A tryptophan and its neighbouring phenylalanine, carried on a loop among lysines and arginines, mark this site on the kinesin-like protein KIF16B. No binding was measured; every structure and outcome described here comes from computational prediction.

Target sequence: MPSLALNTEDIEEPVVVVIPSFTLRGYGTDTHHEFEVKIRVLEEETWSVFRRYRRFREMHEHLKKKYPEVAALQFPPKKWFGNRTEKVVKERQNQLQEYVQNVLRVCRKNPDCPLHPNKSKYLSKQTLFEFSLFFKKGVFESSKHGTG

The starting design, a 94-residue minibinder: SLKELVKKALADLVEEALSGEDEEIYRLLKIIAEHEEDEGGEEGQRAYEASERIEQAAYDKVFVEHGLEPSKEEFDEFLDNLNEAFKEHVSLFQ

Co-folded model of the target and the binder:
């Protein structure tokens, strides 16, 4: 039950996101960590996208420009050293999960956001993709081998 | 303090790079500043390898040259302090 299965008591959380895992991707000269971002909208089936740290930072910078309240959210900082260490990756897993949950919650309260209740009676995957392509499967994927 | 030792070690490496005393350190710092290790491909790997070499150089100044060996906690703190220190210098290489 820690999965994204929607129960009736979760009606006020129409978009649920968790980051349950990370994996080391690539081989040789192109090795990096990717985080599994598992998503559910309303009572529909879940899906996952796999994103490296840089994609989260790019989303954060973009959303900061559109929604001023995003600037106050904590976002794990860029690092130049130790990025492949277990310490950093585990810290980022937790911090990025909290960030994504917070950014959705905060932006959904903004009347200009596609996720605002006044903009759509029924949220859908398309509404979430309009908010950010970060959540859309197939975007930002350069590898044809989804081994992770 | 470990924070002050790390700040000084990185500042010394930056000065060696900018003064022309160490052309290799300059090259490595420039790679780190210009390329994210997260961007993948050959350029991401070059940034990772450059970062490992600068990390080792800073480690040597902070620990080896003083006859010290860090605990796990001290090494984690070293990395945190190294990242904070580089943030103050990175624009010099961009």
């Amino acid at each position: 039950m820690p999965s994204l299965a929607l129960n009736t008591e979760d009606i006020e959380e129409p978009v649920v996101v968790v980051i349950p895992s990370f994996t080391l991707r690539g081989y040789g000269t192109d090795t990096h960590h990717e985080f599994e971002v598992k998503i559910r909208v309303l009572e529909e089936e879940t899906w996952s996208v796999f994103r490296r740290y840089r994609r989260f930072r790019e989303m954060h910078e973009h959303l900061k420009k559109k929604y001023p309240e995003v600037a106050a959210l904590q976002f794990p900082p860029k690092k130049w050293f130790g990025n492949r260490t277990e310490k950093v990756v585990k810290e980022r897993q937790n911090q990025l999960q909290e960030y994504v949950q917070n950014v959705l919650r905060v932006c959904r309260k903004n009347p200009d956001c596609p996720l605002h209740p006044n903009k759509s009676k029924y949220l859908s995957k398309q509404t979430l993709f309009e908010f950010s392509l970060f959540f859309k499967k197939g975007v930002f994927e350069s590898s044809k081998h989804g081994t992770g | 303090s470990l924070k002050e030792l790390v700040k000084k070690a990185l500042a010394d490496l930056v000065e060696e790079a900018l003064s022309g005393e160490d052309e290799e350190i300059y090259r490595l710092l420039k790679i780190i500043a210009e390329h994210e290790e997260d961007e993948g491909g050959e350029e991401g790997q070059r940034a990772y390898e450059a970062s490992e070499r600068i990390e080792q150089a800073a480690y040597d100044k902070v620990f080896v040259e003083h006859g010290l060996e860090p605990s796990k906690e001290e090494f984690d703190e070293f990395l945190d302090n190294l990242n904070e220190a580089f943030k103050e210098h990175v624009s010099l290489f961009q």

At the outset, the binder's helices 2, 3 and 4 gather around the target's Trp80 and Phe81, while its acidic loop faces the target's Arg52, Arg57 and Lys78.

The first mutant, E37K+L82I, scores below the starting design. The binder's loop residue Glu37 hydrogen-bonds to the target's Asn83, whereas lysine bonds to the backbone of the target's Trp80. On helix 4, isoleucine meets the target's Phe81 as leucine did. The salt bridge from binder Asp80 to target Lys79 disappears. Added positive charge may suit this basic surface poorly, but the two mutations cannot be separated here.

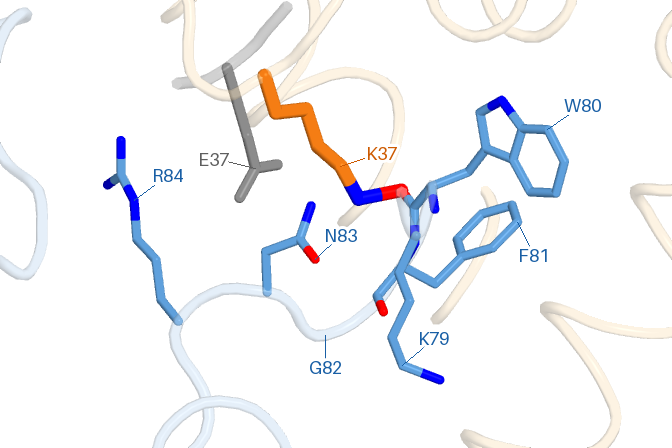
E37K beside target residues Lys79 to Arg84, with the old side chain gray, the new one orange and the target blue. Here and below, any dashes link polar atoms that lie close in one sampled model; the discussion ignores those that don't recur across predictions.

I32Q+E37M also falls below the start. Ile32, on the binder's helix 2, rests against both target rings; glutamine bonds to Trp80's backbone but leaves Phe81. Met37 touches the target's Trp80 and Asn83 without glutamate's hydrogen bond. Binder Asp38 gains a salt bridge to target Arg92, while the one to target Lys79 is again lost.

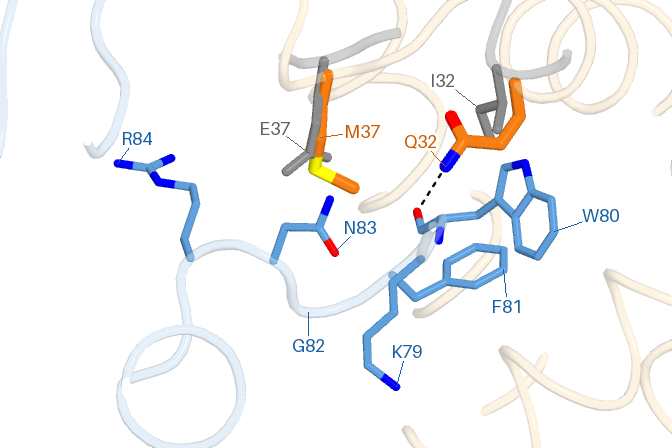
E37M and I32Q with target residues Lys79 to Arg84.

H35M scores above the start and becomes the best design so far. The binder's loop histidine had no stable contact, whereas Met35 uses its backbone to hydrogen-bond to the target's Lys78. Binder Glu36 releases that lysine, and Glu37 trades its bond to target Asn83 for packing on target Tyr53 and backbone-mediated bonds with Arg57 and Lys79. The benefit probably comes from reseating the loop.

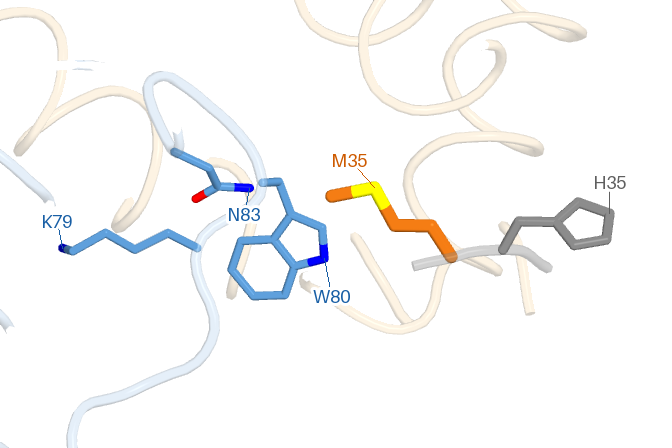
H35M near the target's Lys79, Trp80 and Asn83.

With Met35 carried forward, I32T scores below the best design so far. Threonine still reaches the target's Trp80 and Phe81, but offers them a smaller, more polar surface. The binder's loop also loses links to the target's Arg52 and Arg57, which a new salt bridge from binder Glu39 to target Arg54 apparently cannot offset.

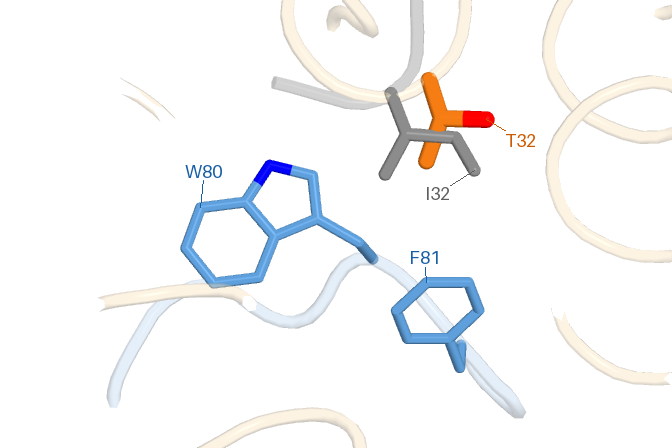
I32T against the target's Trp80 and Phe81.

N83D, on the binder's helix 4, comes in below as well. Aspartate retains asparagine's hydrogen bonds to the backbone of target Trp80 and Phe81 and adds a salt bridge to target Lys79. That local gain does not explain the result; the cost may lie in the binder's loop, which loses backbone bonds to the target's Arg54 and Arg57.

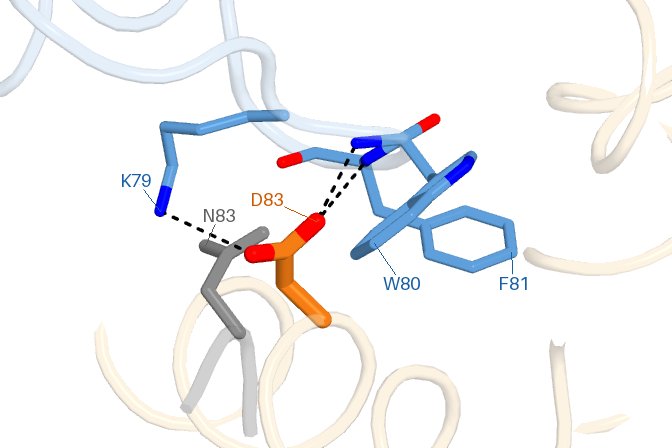
N83D with the target's Lys79, Trp80 and Phe81.

M35L scores below the methionine version. Leucine makes no lasting contact, the backbone bond to target Lys78 goes, and the binder's Glu36 and Glu37 return to their original partners. Hydrophobicity alone seems insufficient here, and methionine's unbranched flexibility may matter.

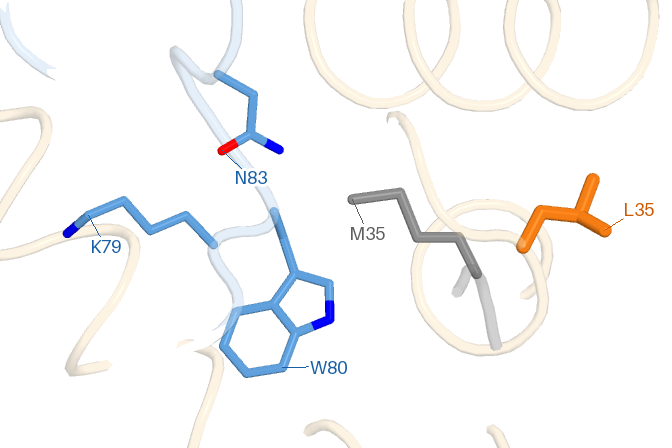
M35L near the target's Lys79, Trp80 and Asn83.

E37K, this time alone, lands far below the best design so far. In the reseated loop, binder Glu37 forms a salt bridge with target Arg92 alongside its contacts with Tyr53, Arg57, Lys79 and Asn83. Lysine only leans on target Trp80, and the binder's Met35 and Asp38 lose their links to target Lys78 and Arg52. Repulsion from the basic surroundings is a plausible cause.

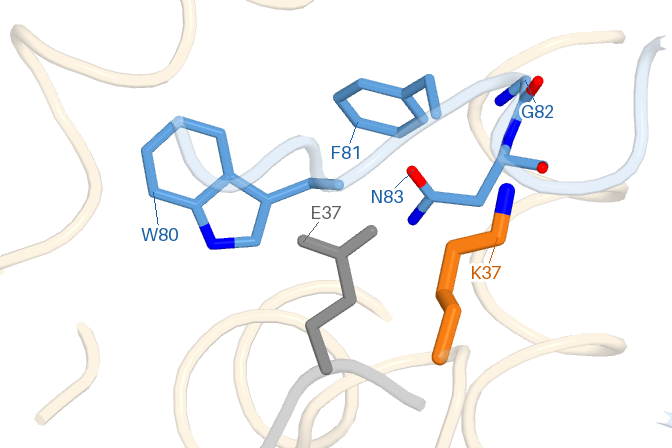
E37K with target residues Trp80 to Asn83, the old binder overlaid on the new pose.

E37L likewise scores far below. Leucine lies against the target's Trp80 and Asn83 but makes none of glutamate's polar bonds, and binder Asp38 detaches from target Arg52. Even without a positive charge, then, removing this acid appears to unsettle the loop.

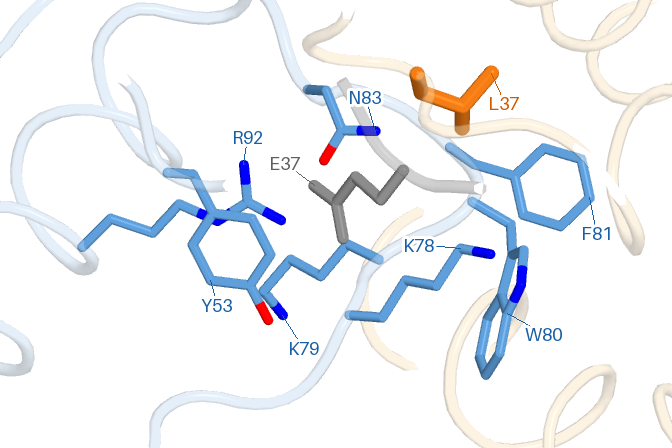
E37L among the target's Tyr53, Lys78, Lys79, Trp80, Phe81, Asn83 and Arg92.

V90A scores about level with the best design so far and is not kept. Alanine on the binder's helix 4 still touches the target's Trp80, suggesting that valine's extra bulk contributes little.

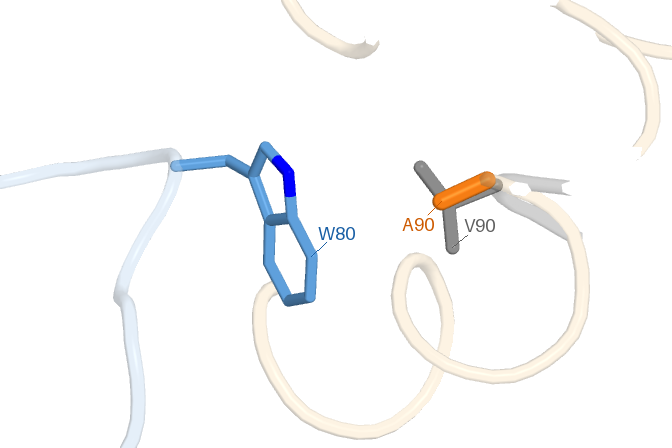
V90A beside the target's Trp80.

I32Y drops far below the best design so far. Tyrosine contacts both target rings, as isoleucine does, and adds a hydrogen bond to Trp80's backbone. However, binder Ser51 loses its own bond to that backbone, and binder Glu37 lets go of target Arg57. The larger ring may crowd a space better fitted to isoleucine.

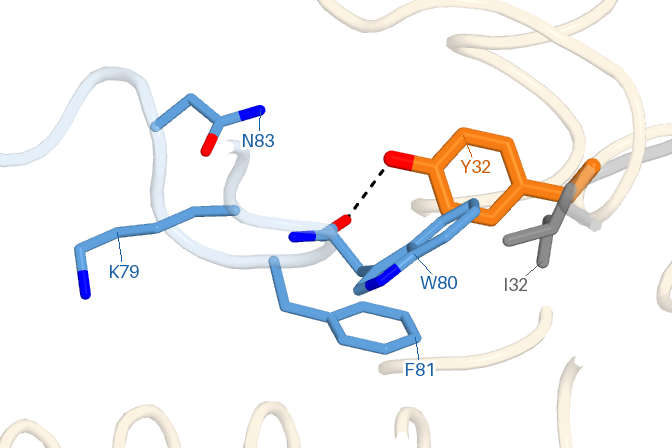
I32Y with the target's Lys79, Trp80, Phe81 and Asn83, the old binder overlaid on the new pose.

G44P+Y48F, both on the binder's helix 3, scores below the best design so far. Gly44 grazes the target's Arg84 and proline makes no consistent contact, while Phe48 sits against Arg84 as tyrosine did. The loop's backbone bonds to target Arg54 and Arg57 vanish. Proline could strain the helix, though the missing hydroxyl might also matter.

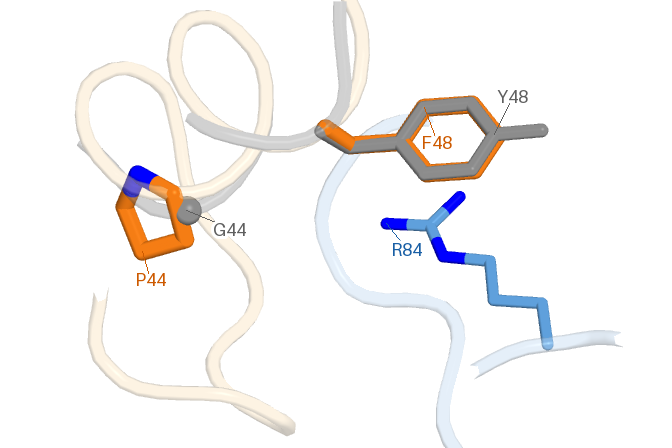
Y48F and G44P near the target's Arg84.

For M35D+E37I, the score is essentially unchanged, and the pair is set aside. Asp35 replaces methionine's backbone bond with a salt bridge to target Lys78, while Ile37 keeps only the contact with target Asn83. Binder Asp38 switches from target Arg52 to Arg92, and binder Glu39 pairs with target Arg54. Other acids in the loop may therefore compensate for losing Glu37.

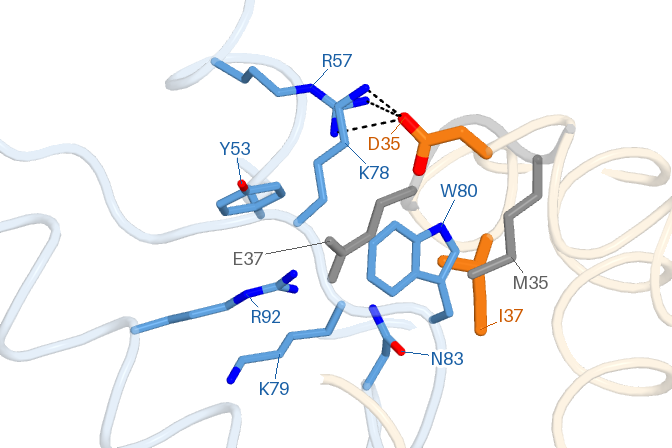
E37I and M35D among the target's Tyr53, Arg57, Lys78, Lys79, Trp80, Asn83 and Arg92.

E37R+Y48G scores far below the best design so far. The binder's Arg37 merely brushes target Lys78, its Gly48 abandons target Arg84, and the whole binder shifts, breaking the salt bridge from its Glu36 to target Arg57. Charge reversal and the loss of an aromatic side chain could both contribute.

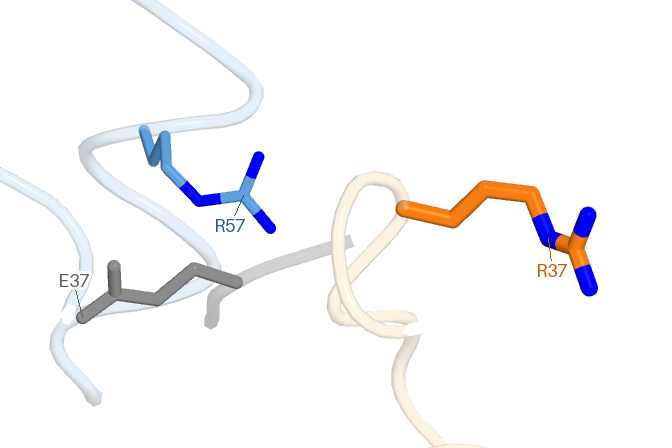
E37R and the target's Arg57, the old binder overlaid on the new pose.

G40P+E55Q scores above the best design so far and takes its place. In the binder's loop, Gly40 only skimmed the target's Asp30, Arg52 and Arg54; proline settles against Arg54, which also gains a salt bridge from binder Glu39. Binder Asp38 gives up two bonds made by its backbone. On helix 3, position 55 remains marginal to target Phe81 and Gly82. Proline may stiffen the loop usefully, but neither mutation is tested alone.

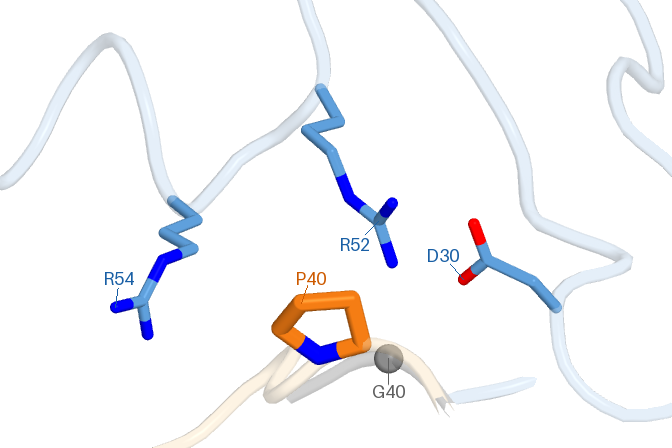
G40P with the target's Asp30, Arg52 and Arg54.

D38W scores far below this new version. The binder's Asp38 forms a salt bridge with target Arg52 and hydrogen-bonds to the backbone of target Tyr53 and Arg54. Tryptophan manages a backbone bond to Arg52 and a contact with target Asn83, while binder Pro40 comes away from Arg54. A small acid seems to fit here in a way that a bulky ring cannot.

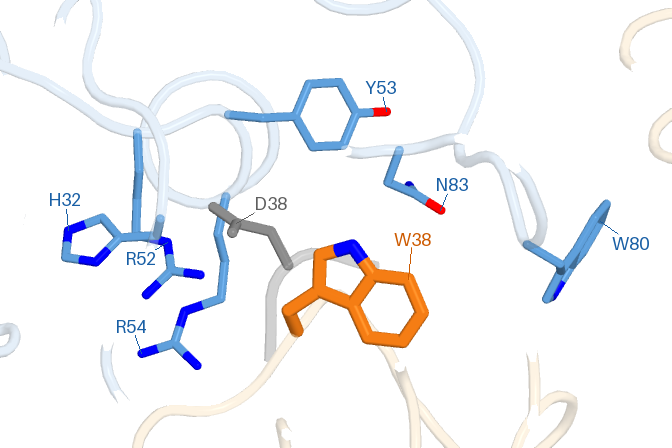
D38W among the target's His32, Arg52, Tyr53, Arg54, Trp80 and Asn83.

G41N scores on a par with the best design so far, so glycine stays. This binder loop position goes from grazing the target's Thr29 and Asp30 to touching Asp30 and bonding to it through the backbone, with no evident benefit.

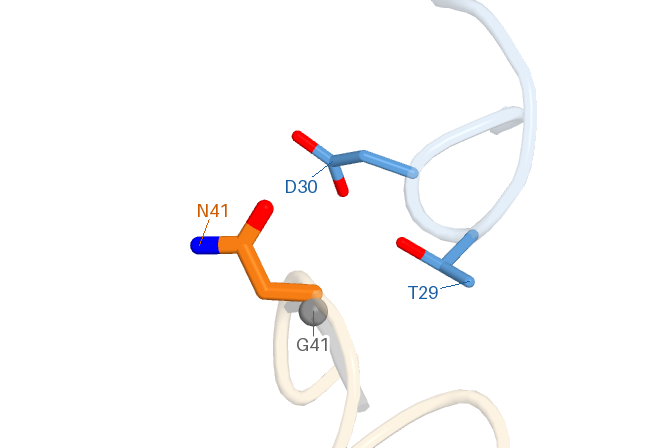
G41N beside the target's Thr29 and Asp30.

D76E scores below the best design so far. Either acid on the binder's helix 4 rests against the target's Lys87, so the local contacts offer no explanation. Farther away, binder Glu37 again loses its backbone bond to target Arg57.

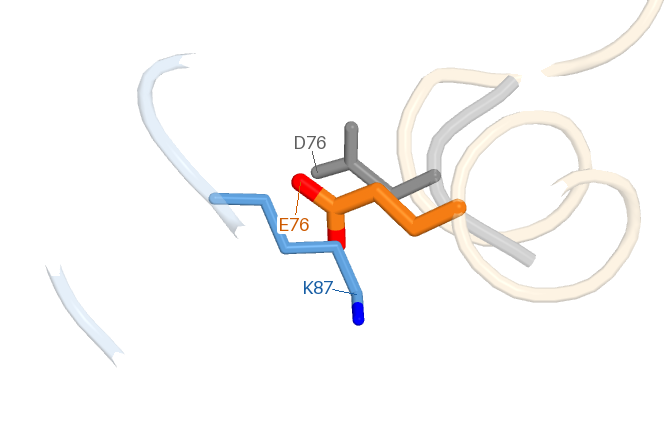
D76E beside the target's Lys87.

The best design overall carries H35M+G40P+E55Q. It scores far above the start, and its interface is predicted with confidence.

Final sequence: SLKELVKKALADLVEEALSGEDEEIYRLLKIIAEMEEDEPGEEGQRAYEASERIQQAAYDKVFVEHGLEPSKEEFDEFLDNLNEAFKEHVSLFQ

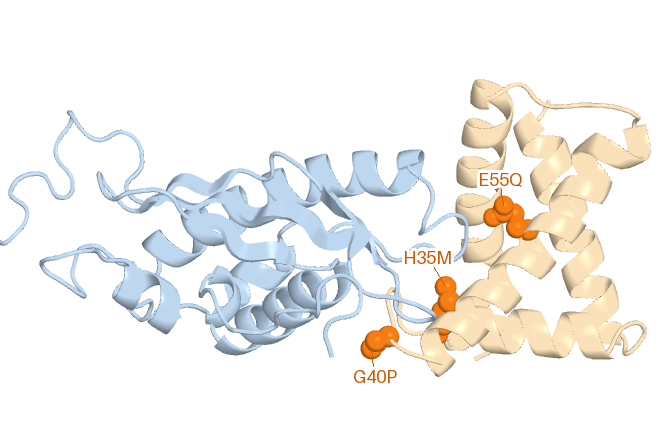
The final complex, with the target pale blue, the binder pale orange and side chains that differ from the start as orange spheres.

The predictions favor a binder that surrounds the target's Trp80 and Phe81 with hydrophobic side chains and presents an acidic loop to its arginines. Around the rings, binder position 32 does best as isoleucine, with smaller polar or larger aromatic residues to be avoided, and position 83 prefers neutral asparagine to aspartate. Binder Ile54, Leu82 and Phe86 add packing, though their individual importance is untested, and position 90 tolerates alanine. Beside target Lys87, binder position 76 favors the shorter acid.

In the binder's loop, the favored arrangement has methionine at 35, acids from 36 to 39, and proline at 40, which was tried only together with Gln55. Glu37 and Asp38 look especially sensitive: avoid positive charge at 37, removal of its acid without compensation nearby, and a bulky ring at 38. Extra local bonds are a poor guide by themselves, since several mutants gain one yet score lower as the loop loses its hold on the target's Arg52, Arg54 or Arg57.